Mutating a minibinder against Treponema DNA polymerase III subunit epsilon

The starting design was a 63-residue minibinder of three helices. It lay against its target, the epsilon subunit of Treponema DNA polymerase III, with its first and third helices and nearby loops. All structures and binding outcomes here were computed, by predicting each complex and scoring its interface, rather than measured.

Target: MTLPNKHIKDYRRLARLLDSGATFTAFDTETTGLNCQTCRIIEIGAVQFNKSGILRSFSTLINPHQSVPFECSQINHITDEMLAGKPEIQDILPDFLNFLGNSIIIGHNVNFDLRFLNAEMERLSMPPVENQVIDTLSLCRWAFPEQEKYNQPLIAQKLGIIIKNAHRAYDDAFVCGNIFLHCIRHTAALQKL

Starting binder: SKEEEKRAQEIEKEILKLLAEFIKSGYKSGKLAKKILELVDEFKELDDENKENVTDFVAKIKD

Backbone model:
């Protein structure tokens, strides 16, 4: 699946972009599997912020009307019982799109989440999101080039960011936004030396 | 082929199982990481359509 989003890869300009008052949305999803054509989003978590701090948050479970495979539940800790009675994706997407607005999307290996989001959009005959994106996995490799592993929990641990419920969408989105800010501060400090 | 598609689905299920075990190890088991990467390489030979999704998801957790 080809995504229409432009990735911001000139990471040296991110400090200025943040200082300009740009709005960012860190987001993460949980799904019923890996194939965005047959699997569904079951959780969206997001934190929206600018240079002044957190503006608002978005967190919801989503009923996919299919079973969550055991292997997926072992990773994300979401069960069929948790999803019963939750809103469906068509009930959620308009509110989430309004929440996103024109903000710059942030995610850890973000194309995975964007492919799932756009697959859900397509099912509802909605155009894909076109927000600019920043991938924190790539950003961390640039900001901390001597780091051996760049998965979100280990980077967060290195940076002293508290992780409450790894692999739950809101908690992962919150950690992702904090990692983004740490990368900017770290590289801005090095440039002053 | 249908046989390749079935094998790819079996590999995907095994990757998810091993990722869950990798997480429980504290993201530190080199043995599990190596086995997961071997399965991803095999999956990519069988399923061009979904190879980026599997690669990106494994990278979110393992890398």
């Amino acid at each position: 699946m080809t995504l229409p989003n432009k990735h911001i890869k000139d990471y040296r300009r991110l400090a200025r972009l943040l200082d300009s008052g740009a709005t960012f949305t860190a987001f993460d999803t949980e799904t019923t599997g890996l194939n965005c054509q047959t699997c569904r989003i079951i959780e969206i978590g997001a934190v929206q912020f600018n240079k002044s701090g957190i503006l608002r948050s978005f967190s919801t479970l989503i009923n996919p009307h299919q079973s969550v495979p055991f292997e997926c539940s072992q990773i994300n800790h979401i069960t069929d019982e948790m999803l019963a009675g939750k809103p469906e994706i068509q009930d959620i997407l308009p509110d989430f799109l309004n929440f996103l607005g024109n903000s710059i999307i942030i995610g850890h290996n973000v194309n995975f989440d964007l492919r799932f989001l756009n697959a859900e959009m397509e099912r509802l005959s909605m155009p894909p999101v076109e927000n600019q994106v920043i991938d924190t996995l790539s950003l961390c490799r640039w900001a901390f080039p001597e780091q051996e592993k760049y998965n979100q929990p280990l980077i967060a641990q290195k940076l002293g960011i508290i992780i409450k419920n790894a692999h739950r969408a809101y908690d992962d989105a919150f950690v992702c936004g904090n990692i983004f800010l740490h990368c900017i501060r770290h590289t801005a400090a090095l440039q002053k030396l | 082929s249908k046989e390749e598609e079935k094998r790819a689905q079996e590999i995907e299920k095994e990757i998810l199982k091993l990722l869950a075990e990798f997480i429980k190890s504290g993201y530190k088991s080199g043995k599990l990481a190596k086995k997961i990467l071997e399965l991803v390489d095999e999956f990519k030979e069988l399923d061009d359509e979904n190879k980026e999704n599997v690669t990106d998801f494994v990278a979110k957790i393992k890398d």

The binder's L16, V54 and F57 gathered around target L34, while its I23 and Y27 met target H167. Along helix 3, binder E52 and D56 paired with target R115, and binder K60 with target D28 and D113. Each step mutated the reference, meaning the best design so far.

Step 1 combined E12→D and Y27→I. In helix 1, E12 had hydrogen-bonded to the backbone of target L34; the loop residue Y27 had touched target P153 and L154 and hydrogen-bonded to H167. The variant was far inferior by the score and could not be placed reliably. Both shorter side chains may have fallen short of their partners.

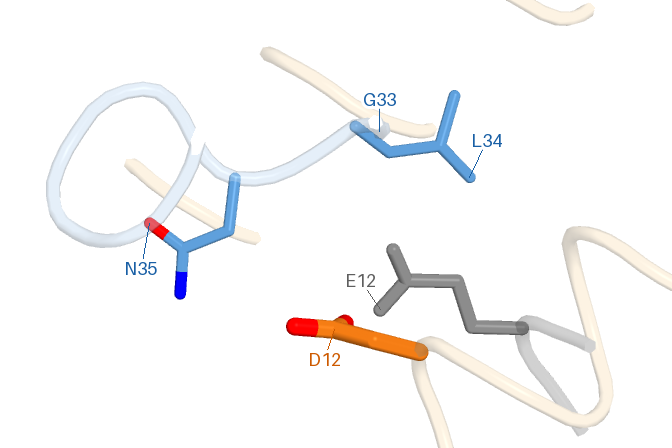
E12→D near target G33, L34 and N35, with the old side chain gray, the new one orange and target residues blue. Throughout, dashed lines are the polar contacts of just the one model drawn; the description keeps to bonds found in a majority of the models.

Step 2 paired I23→Y with K60→M. In helix 1, I23 had rested on target I75 and H167, while K60 had supplemented its salt bridges with a hydrogen bond to the backbone of target H108. The modelled interface deteriorated, leaving the pose uncertain. Methionine cannot balance two carboxylates, though the bulkier tyrosine may also have mattered.

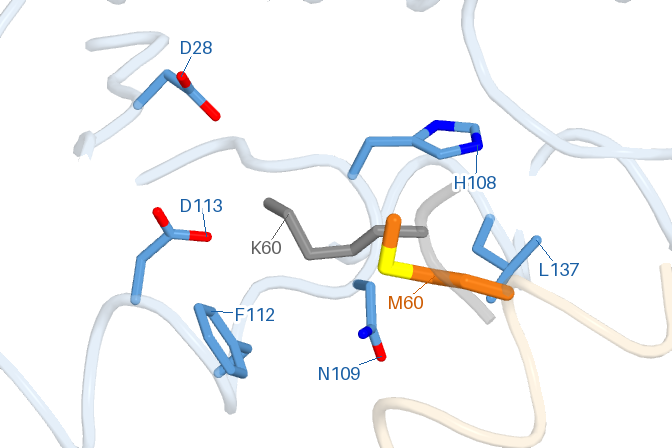
K60→M among target D28, H108, N109, F112 and D113.

Step 3 made K34→E in helix 2, where the lysine had no lasting target contact. This was a better predicted binder and became the reference. The glutamate also stayed off the target, but binder Y27 now rested against target H167, and binder N53 against target F112. Any benefit was presumably indirect.

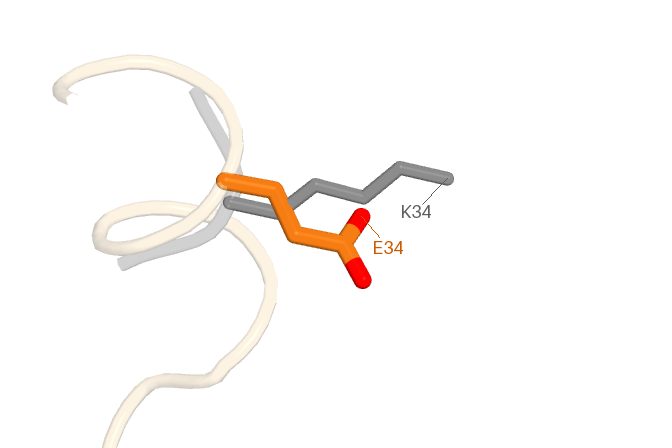
K34→E, with no target residue near enough to draw.

Step 4 introduced E52→W and D63→W, replacing acids that had formed salt bridges with target R115 and R141, respectively. The result was inferior by the score. W52 only grazed R115, and the terminal W63 kept just its backbone bonds to target Y150 and N151. Losing both charge pairs probably contributed, as may the reduced contacts of binder K60.

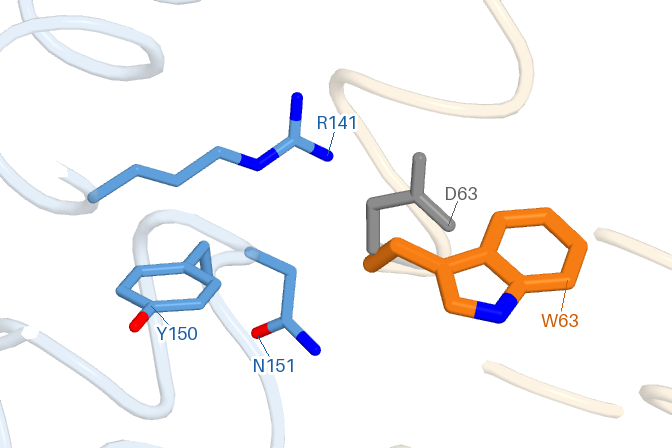
D63→W beside target R141, Y150 and N151.

Step 5 tried N50→Y in the loop before helix 3, where asparagine had touched target N35. The modelled interface deteriorated sharply. No dependable pose emerged, so contacts could not explain the loss.

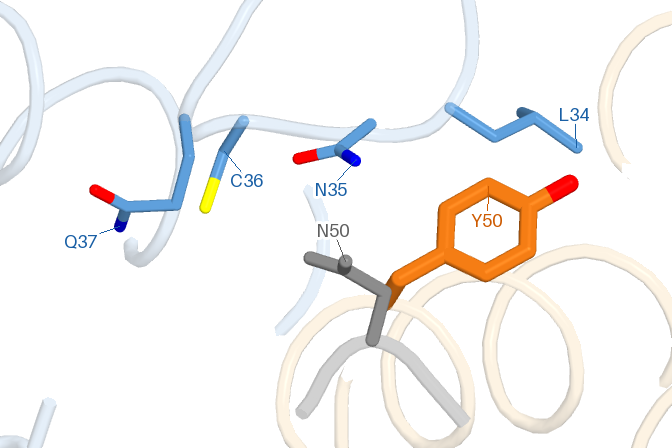
N50→Y near target L34, N35, C36 and Q37.

Step 6 made K28→I, at a binder loop position without a steady target partner. It gave a much poorer predicted binder, with uncertain placement. A branched hydrophobic residue may have disturbed the loop carrying binder Y27.

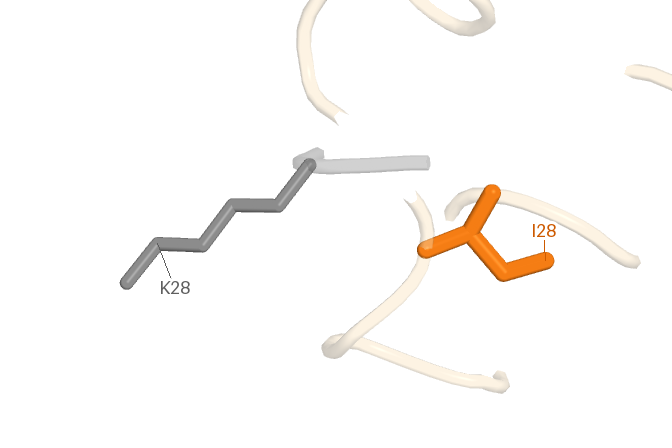
K28→I laid onto the earlier pose, with no target residue in drawing range.

Step 7 returned to the asparagine beside target N35 with N50→H. The score was essentially unchanged, and the reference stayed. Histidine kept that contact and added a hydrogen bond to N35, perhaps offset by binder N53 leaving target F112.

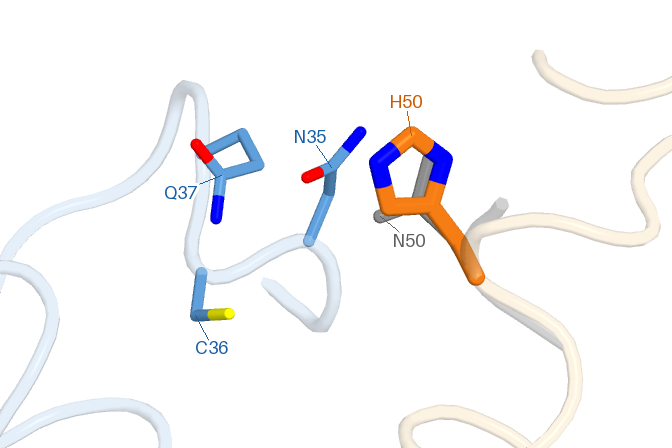
N50→H beside target N35, C36 and Q37.

Step 8 joined E4→N to N50→Y. E4, in helix 1, had no persistent target contact, and N50 had lain against target N35. The pair proved far inferior by the score and lacked a reliable pose, much like the tyrosine alone.

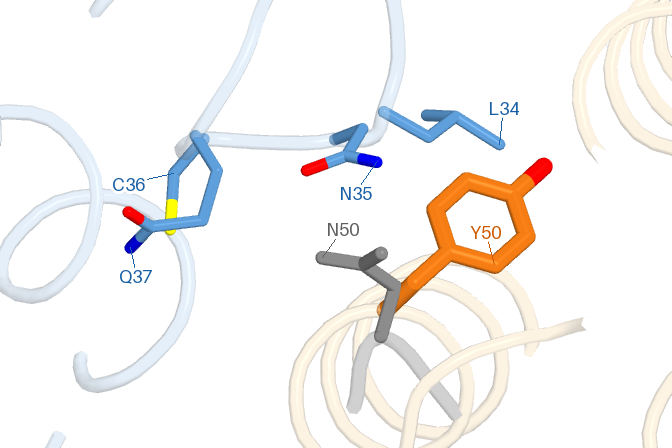
N50→Y with target L34, N35, C36 and Q37.

Step 9 placed I23→H where isoleucine had met target I75 and H167. The modelled interface deteriorated greatly, and the binder's position became doubtful. A polar ring probably suited this spot less than a compact aliphatic side chain.

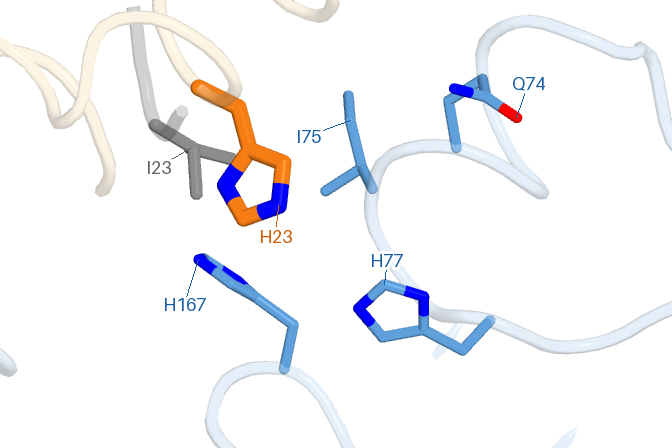
I23→H among target Q74, I75, H77 and H167.

Step 10 made Y27→M, removing the ring that had contacted target P153, L154 and H167. This was a poorer predicted binder. Methionine merely brushed target K149 and N151, suggesting that tyrosine's broad face and its hydrogen bond to H167 had been useful.

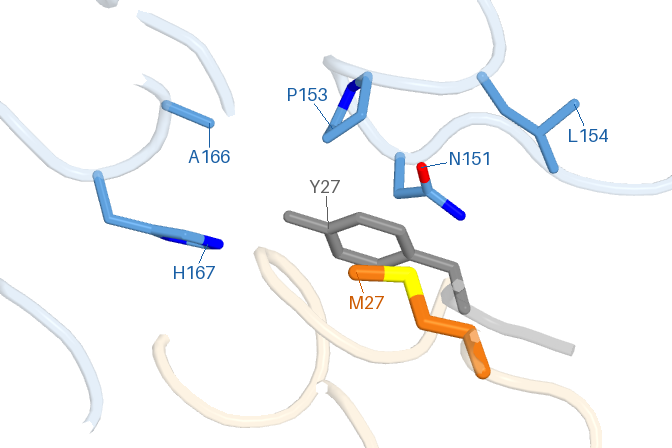
Y27→M near target N151, P153, L154 and H167.

Step 11 combined E12→V and F57→M. Both old residues had touched target L34, and F57, in helix 3, also met target F112. By the score the variant was far inferior, and no trustworthy pose was found. Losing glutamate's hydrogen bond, the aromatic packing or both could have been responsible.

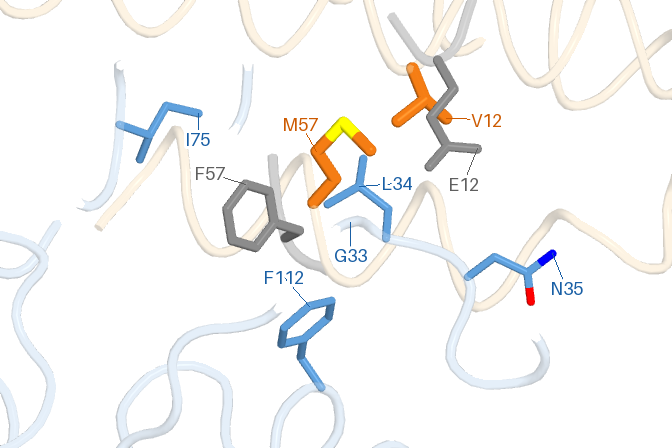
E12→V and F57→M laid onto the earlier pose, near target L34, I75 and F112.

Step 12 made D56→N in helix 3, where aspartate had contacted target N109 and paired with target R115. The modelled interface deteriorated. Asparagine kept the backbone bond to N109 and reached target F112, but the salt bridge vanished, along with some contacts elsewhere. Since the side chains are similar in size, charge was the likely cause.

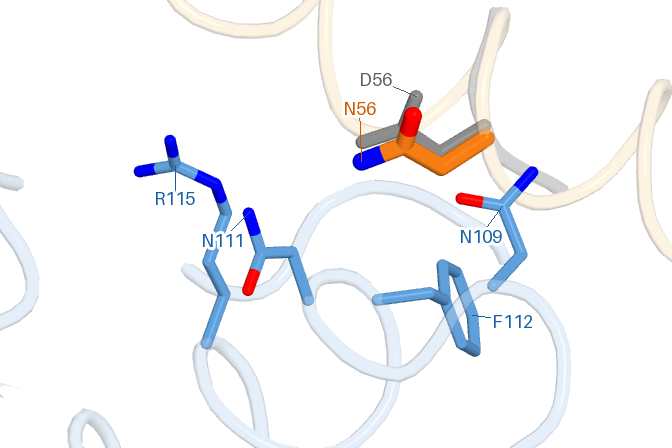
D56→N among target N109, N111, F112 and R115.

Step 13 introduced K62→V at the end of helix 3, where lysine had only skimmed target K149 and N151. The variant was far superior by the score and became the reference. Valine touched them just as lightly, but the backbones of binder I61 and D63 gained hydrogen bonds to target N151. The mutation may have settled the binder's tail against this target loop.

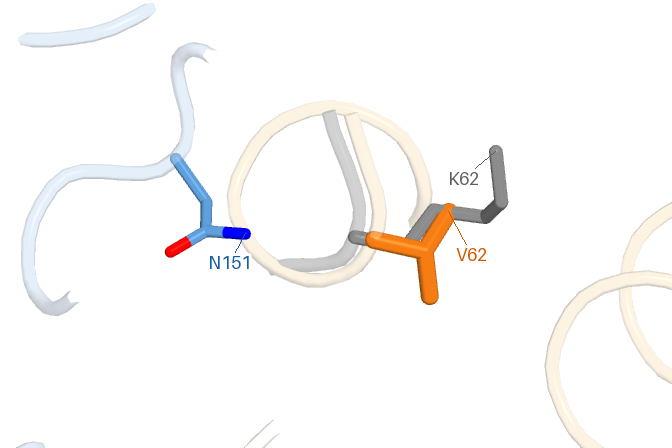
K62→V beside target N151.

Step 14 paired E12→S with N53→Y. E12 had bonded to the backbone of target L34; N53, in helix 3, had touched target F112 and hydrogen-bonded to R115. A much poorer predicted binder resulted. Serine scarcely reached L34, while tyrosine lay against target N35, C36 and R115. The added contacts apparently did not make up for the lost hydrogen bonds.

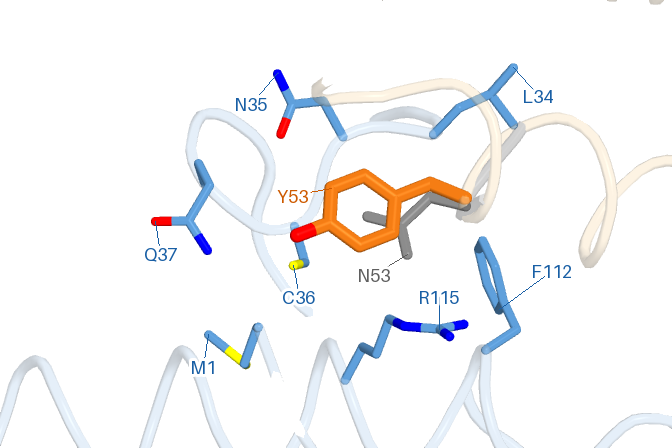
N53→Y near target L34, N35, C36, F112 and R115.

Step 15 combined Q9→K, at a helix 1 position lacking steady target contact, with N50→Y beside target N35. The modelled interface improved, and both mutations entered the reference. K9 found no regular partner, Y50 rested on target L34 and N35, and binder F57 regained a contact with target I75. Tyrosine had fared badly here before, so its effect probably depended on K9, V62 or both.

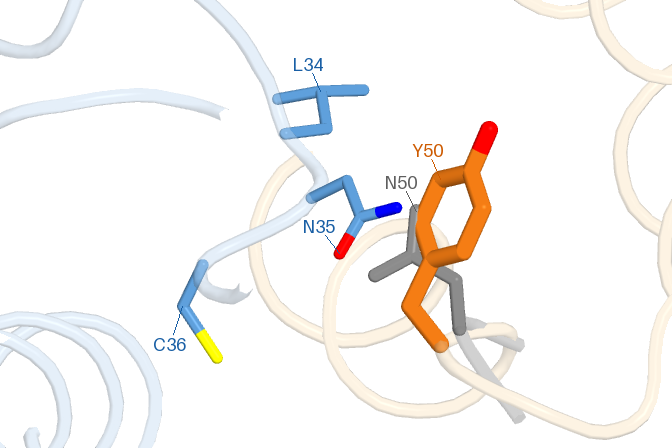
N50→Y beside target L34, N35 and C36.

Step 16 made G26→F in the loop after helix 1, where glycine had grazed target L154. The variant was far inferior by the score and could not be positioned with confidence. The turn may have required backbone angles that glycine adopts most easily.

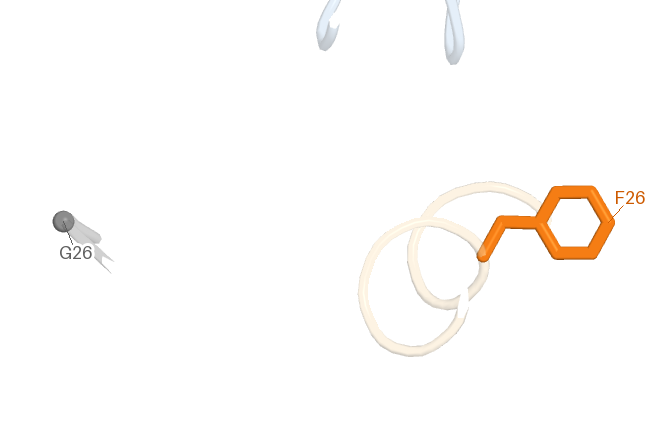
G26→F laid onto the earlier pose, with no target residue close enough to show.

The best design was that of step 15, carrying Q9→K, K34→E, N50→Y and K62→V. It was a far better predicted binder than the start, with a confidently modelled interface.

Final binder: SKEEEKRAKEIEKEILKLLAEFIKSGYKSGKLAEKILELVDEFKELDDEYKENVTDFVAKIVD

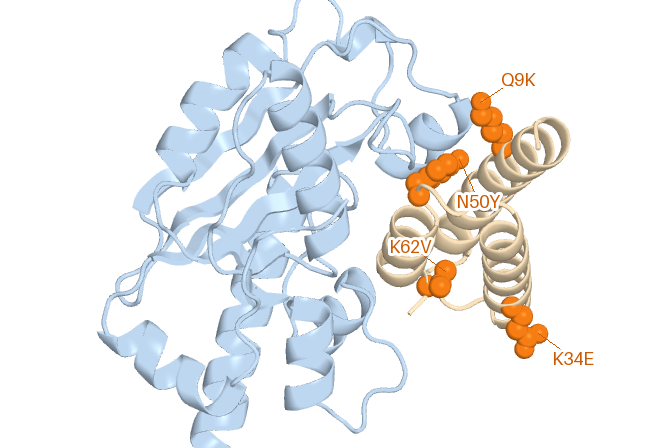
The final complex, with the target pale blue, the binder pale orange and the mutated side chains as orange spheres.

The predictions favored a binder with hydrophobic L16, V54 and F57 around target L34, an aliphatic residue at 23 against target I75, and tyrosine at 27 against target P153, L154 and H167. They also favored complementary charges: an acid at 56 for target R115 and, judging only from paired mutations, lysine at 60 for target D28 and D113 and an acid at 63 for target R141. Support for keeping binder E12, N53 and F57 likewise came from pairs. Valine at 62 was preferred, with the tail's backbone bonded to target K149 through N151, as was glutamate at binder position 34; tyrosine at 50 was favored only alongside K9 and V62. The models argued against shortening binder E12, neutralizing these salt bridges, putting a ring at 23, or adding hydrophobic bulk at binder loop positions 26 and 28.